# Fitting a minibinder to an acyl carrier protein

Target, an acyl carrier protein from Bacteroides: MKEEKLLKLFGEIFTEVPTNEIVLDAEFKEWEQYSSLTMMILIDKISTEFDVKLKILPLVKAETIGDILELIKG

Starting minibinder, 82 residues: RISAYLREHSDEIARLARRYSLPELRRRISATISALMADDPSDDERRRIERAARLSSEGTLESTLEALAILAELIDELFRAV

Backbone model:
């Protein structure tokens, strides 16, 4: 489902983050590996995998993986 | 501004260039531009986005990395404004 797919995607992008930390409540922008460059990877992967059009400001405002999931659900 | 971001993030940009193919990098530029344009960019933001698009269309690794840097800097600036 969308949740599992999104969590797997985050694990694929953030390879240095332990799998048990890749949960909906994770504040992924606090991870050391996070940057604007990894945000660009997220935009590409999410747009493609979920076939959605993303807006940049909601993505910039998102704090958790769960916030990203809500953008995907519409 | 481009040279400043490239200097500050040179190690990360170099890692991206080693890890991803040129088509993959260009796809990320395109996806990011779409997300930025969907949020009604200012005149200055639109100009910078259009420059990134032109650089990406040149098709070299150097121009593609410069385009990535322009867009990443825009995202950083938006993040700080929020």
């Amino acid at each position: 489902m969308k949740e599992e797919k999104l969590l797997k995607l985050f694990g694929e992008i953030f390879t240095e983050v332990p799998t048990n930390e890749i949960v909906l409540d994770a504040e992924f922008k606090e991870w050391e590996q996070y940057s604007s460059l990894t945000m660009m990877i997220l935009i590409d992967k999410i747009s493609t995998e979920f076939d959605v059009k993303l807006k940049i400001l909601p993505l910039v405002k998102a704090e958790t993986i769960g916030d990203i999931l809500e953008l995907i659900k519409g | 501004r481009i040279s400043a971001y490239l200097r500050e993030h040179s190690d990360e940009i170099a890692r991206l260039a080693r890890r991803y193919s040129l088509p993959e990098l260009r796809r990320r530029i395109s996806a990011t531009i779409s997300a930025l344009m969907a949020d009604d960019p200012s005149d200055d933001e639109r100009r910078r986005i259009e420059r990134a698009a032109r650089l990406s269309s040149e098709g070299t690794l150097e121009s593609t990395l410069e385009a990535l840097a322009i867009l990443a800097e825009l995202i950083d600036e938006l993040f700080r404004a929020v």

The target site includes a helical stretch with S36, L37, M40, I41, I43 and D44, and a neighbouring segment from K53 to K61. The binder meets it with helices 1, 2 and 4 and adjoining loops. Every structure and binding change here comes from computational prediction, not from experiment. Each mutant is made from the best design so far, called the incumbent, and compared with it.

## Helix 1 and the ends of helices 2 and 4

E12Q+D39Y yields a binder predicted to grip the target far less firmly. In the starting design, binder E12 hydrogen-bonds to target S35 and lies against L37, while binder D39 hydrogen-bonds to the backbone of target I56 and L57. The mutant cannot be placed reliably on the target, so the two effects cannot be separated.

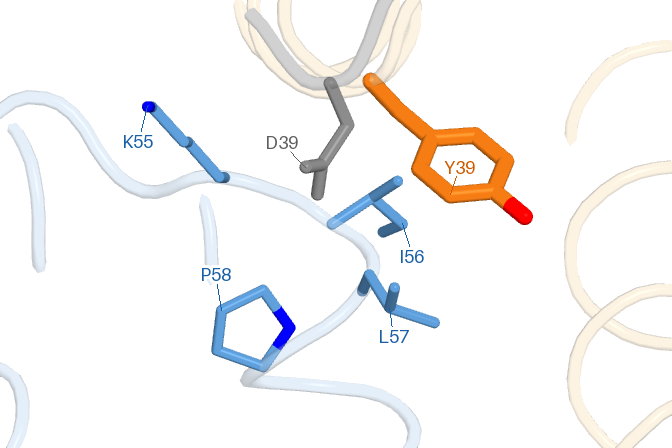
D39Y beside target K55, I56, L57 and P58, with the old side chain in gray, the new one in orange and target residues in blue. The close-ups each come from a single predicted structure, whose polar contacts are dashed; the text follows the consensus of the predictions, so the two can differ.

Under I13F, the modelled interface becomes stronger. The isoleucine in helix 1 only grazes target L37, whereas phenylalanine rests against it, probably covering more of this hydrophobic side chain. In helix 4, binder I75 trades target M39 for M40, and D76 loses a backbone hydrogen bond to target S36. This mutant becomes the incumbent.

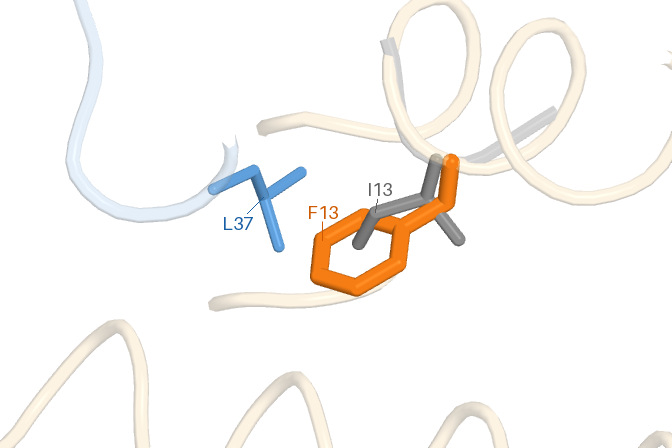
I13F beside target L37.

V82A has essentially no effect on predicted binding. The binder's terminal valine leans on target V60 and K61, which alanine hardly reaches, so these peripheral contacts seem to contribute little. The incumbent keeps V82.

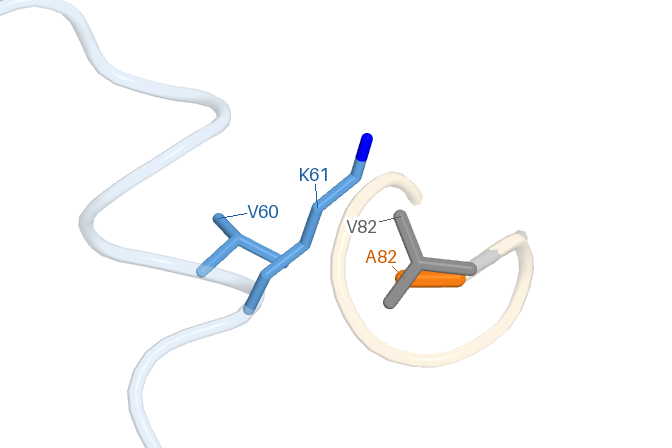
V82A beside target V60 and K61.

With F13A+A38L in the binder, predicted affinity falls. A13 loses target L37, although binder Y5 now touches it, and L38 in helix 2 reaches target K53 as well as K55. Losing the useful phenylalanine is a likely cause, but the leucine may contribute.

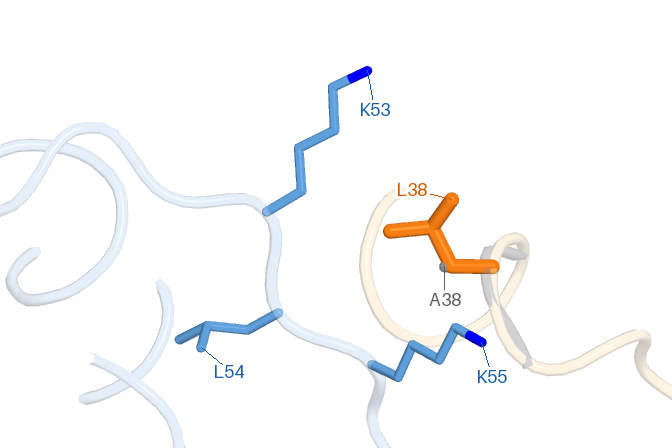
A38L beside target K53, L54 and K55.

For D39Y alone, computed affinity is much worse. Tyrosine in the loop after helix 2 touches target K55, L57 and P58, but both hydrogen bonds to the target backbone disappear. A short carboxylate can accept bonds from exposed backbone NH groups, a role the ring apparently cannot fill. This mutation could by itself account for the E12Q+D39Y result.

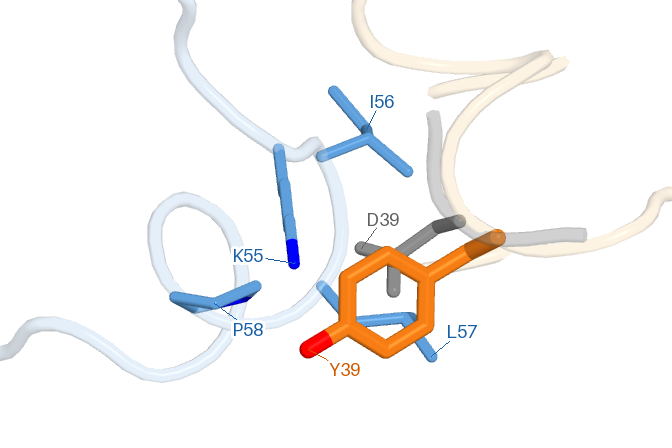
D39Y beside target K55, I56, L57 and P58.

## Around target M40 and I56

Put simply, Y20H+L71I makes the binder stick far less tightly in the model. Loop residue Y20 covers target I41, and the smaller, more polar histidine loses that contact. I71 in helix 4 still meets target M40, which makes position 20 the likelier cause.

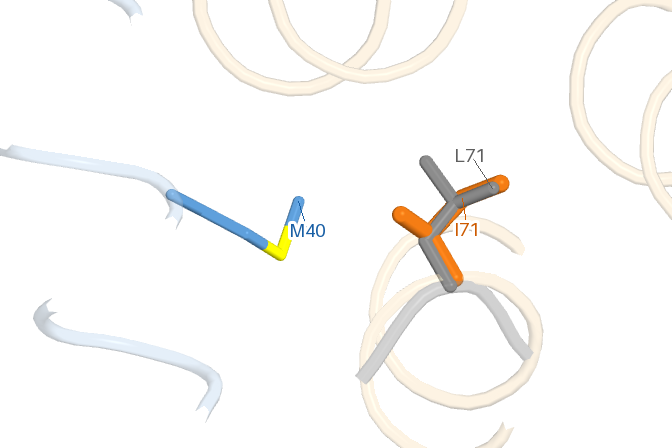
L71I beside target M40.

A35V yields a binder expected to grip less firmly. In helix 2, A35 sits against target I43 and I56, with a backbone-to-backbone hydrogen bond to I56. Valine keeps these and adds target L54 and K55, but binder R27 loses its salt bridge to target D44 and binder I75 leaves I56. The branched side chain probably crowds a snug site.

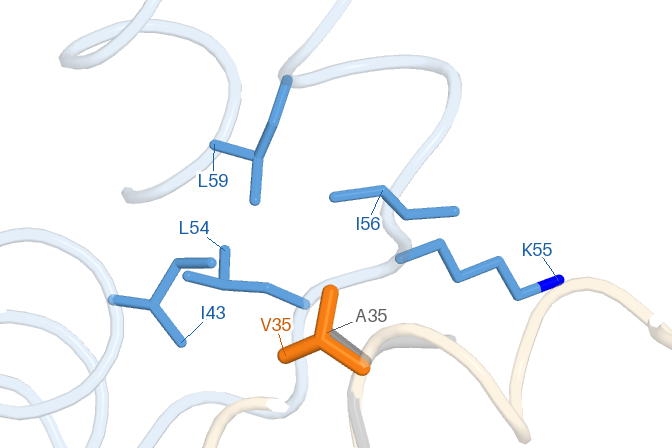
A35V among target I43, L54, K55, I56 and L59.

Under A35N+I75Q, the predicted interface becomes far weaker. Both original side chains touch target I56, and I75 also meets target S36 and M40. The mutant has no dependable modelled position. Burying polar amides in this largely hydrophobic patch is plausibly costly, though neither can be singled out.

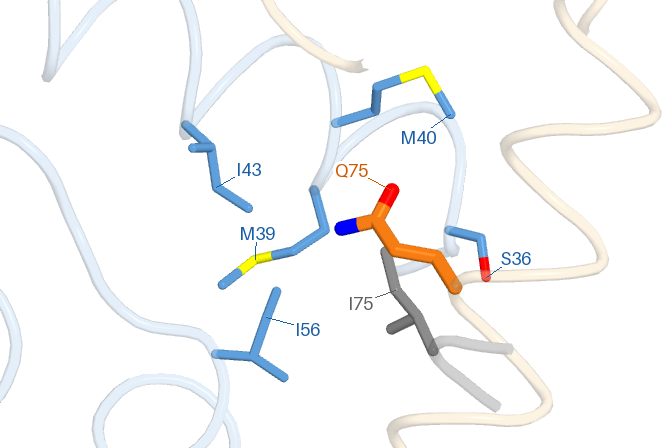
I75Q among target S36, M39, M40, I43 and I56.

## Around target S36 and L37

F13Y+D76A greatly weakens predicted binding. Y13 still lies against target L37, but A76 cannot make the aspartate's hydrogen bond to target S36, and binder L71 loses target M40. The missing bond is a reasonable suspect, although the tyrosine may share responsibility.

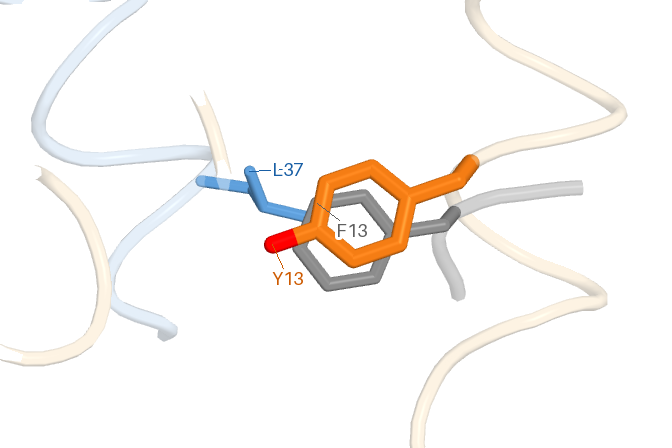
F13Y beside target L37.

When A72Q goes into the binder, computed affinity falls sharply. The alanine in helix 4 touches target L37 and takes part in a backbone hydrogen bond with S36. Glutamine contacts target S36 and M40 instead, and the bond is gone. The chains seem to approach too closely here for a long side chain.

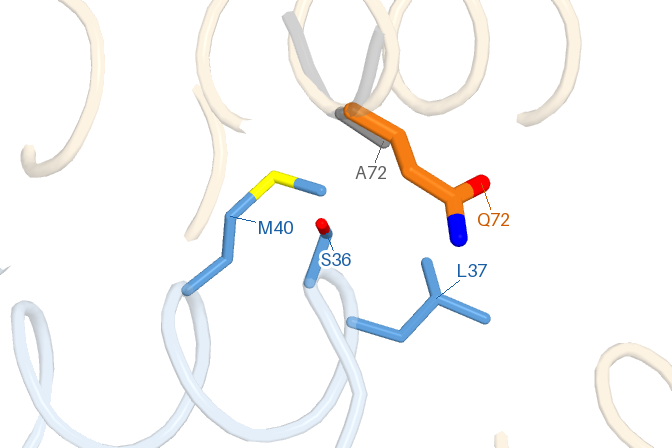
A72Q among target S36, L37 and M40.

For D76Y, predicted affinity is much worse. The aspartate's hydrogen bond to target S36 gives way to one involving backbone. Binder F79 gains target Y34 and M39, while binder I75 loses I56. Both replacements tried at position 76 remove the carboxylate, suggesting that it suits this serine.

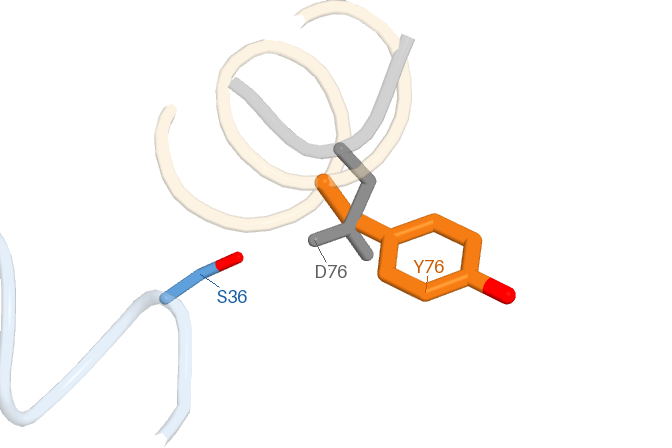
D76Y beside target S36.

## Near target Y34, D44 and V60

M37R+F79E makes the binder stick more tightly in the model. Position 37 has no lasting target contact before or after. Near the end of helix 4, E79 retains the phenylalanine's contact with target V60, forms a salt bridge to K29 and hydrogen-bonds to Y34. Binder Y5 also gains a hydrogen bond to target S36. The new polar pairings offer a plausible explanation, though F79E is not tested alone. Both mutations enter the incumbent.

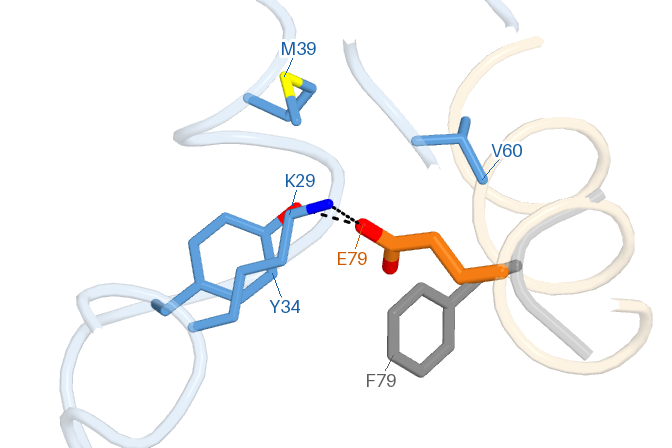
F79E among target K29, Y34, M39 and V60.

L78E+E79Q yields a binder predicted to grip less firmly. Q79 keeps the hydrogen bond to target Y34 but, being uncharged, loses the salt bridge to K29. E78 keeps target V60 but gives up the leucine's hydrophobic contact with I56. Either loss could matter.

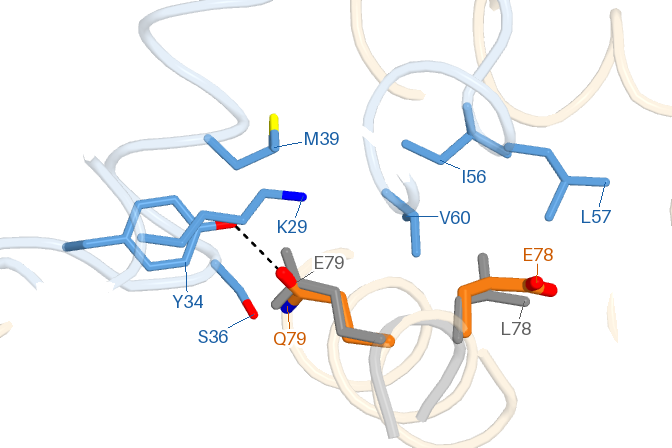
L78E+E79Q near target K29, Y34, I56 and V60.

Under R28I+A38S, the computed interface becomes stronger. In helix 2, R28 forms a salt bridge with target D44 but also sits near the like-charged K45. Isoleucine gives up both interactions and lies against target M40 and D44, while binder L16 gains target I41. S38 only brushes target K53 to K55. Less repulsion and better hydrophobic packing may outweigh the lost salt bridge, but the mutations' shares are unknown. The pair is carried forward.

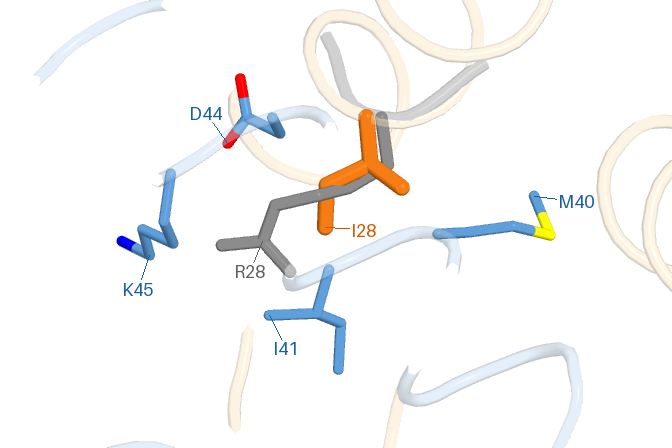
R28I among target M40, I41, D44 and K45.

## Helices 1 and 4 beside the target helix

S42T+L71G leaves predicted binding about the same. Loop position 42 stays clear of the target, G71 scarcely touches target M40, and binder A72 loses target L37. The leucine seems dispensable, perhaps because binder I28, T32 and I75 also surround M40. The incumbent stands.

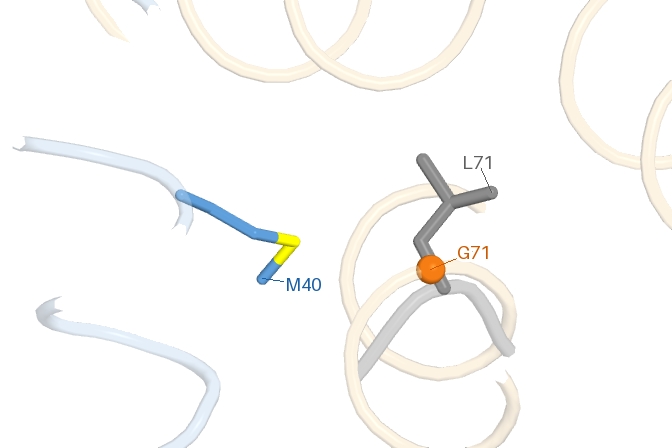
L71G beside target M40.

With F13Y alone, predicted affinity falls. The ring still meets target L37, but binder L16 loses target I41 and binder A72 loses L37. The added hydroxyl may disturb the surrounding hydrophobic fit.

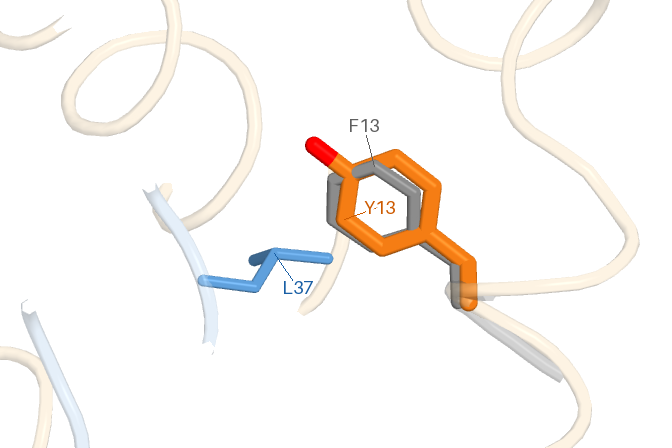
F13Y beside target L37.

For L71I alone, computed affinity is about the same. Isoleucine keeps the contact with target M40, although binder A35 loses target I43. This tolerance points to Y20H as the cause of the earlier Y20H+L71I loss, with the caveat that the incumbent has since changed. L71 stays.

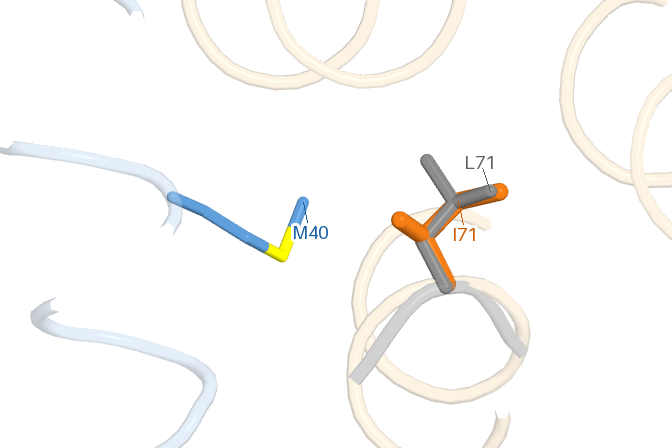
L71I beside target M40.

Y5A+R19E makes the binder stick less tightly in the model. Helix 1 loses two hydrogen bonds, from Y5 to target S36 and from R19 to the backbone of target E12, and binder L16 leaves target I41. Neither replacement can donate such a bond, and their separate costs are unknown. The incumbent is retained.

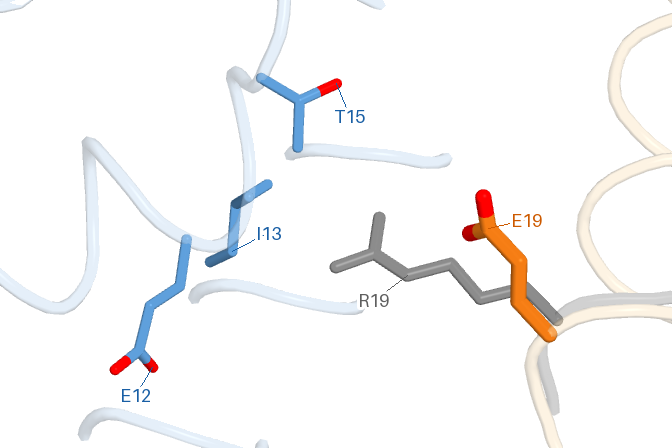
R19E near target E12, I13 and T15.

## What the target wants

The best design carries I13F, R28I, M37R, A38S and F79E, and is predicted to bind far better than the starting design.

Its sequence: RISAYLREHSDEFARLARRYSLPELRRIISATISALRSDDPSDDERRRIERAARLSSEGTLESTLEALAILAELIDELERAV

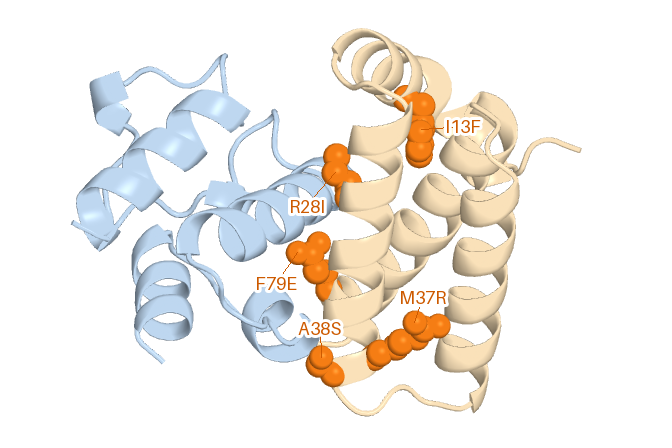
The whole complex, with the target in pale blue, the binder in pale orange and side chains that differ from the start as orange spheres.

The predictions favor hydrophobic cover for the target's nonpolar surface: binder F13 on L37 and, on evidence from paired mutations, Y20 on I41, I28 on M40, and I75 and L78 on I56. Binder positions 35 and 72 do best as alanine, where the chains approach closely enough for backbone hydrogen bonds.

They also favor well-placed carboxylates: binder D39 at the backbone of target I56 and L57, D76 at target S36, and probably E79 at target K29 and Y34. Hydrogen-bond donors at binder positions 5 and 19 appear worth keeping, while positions 71 and 82 tolerate smaller residues.

The changes to avoid, according to the predictions, are added bulk at 35 or 72, tyrosine at 13, 39 or 76, and probably polar side chains against the side chain of target I56.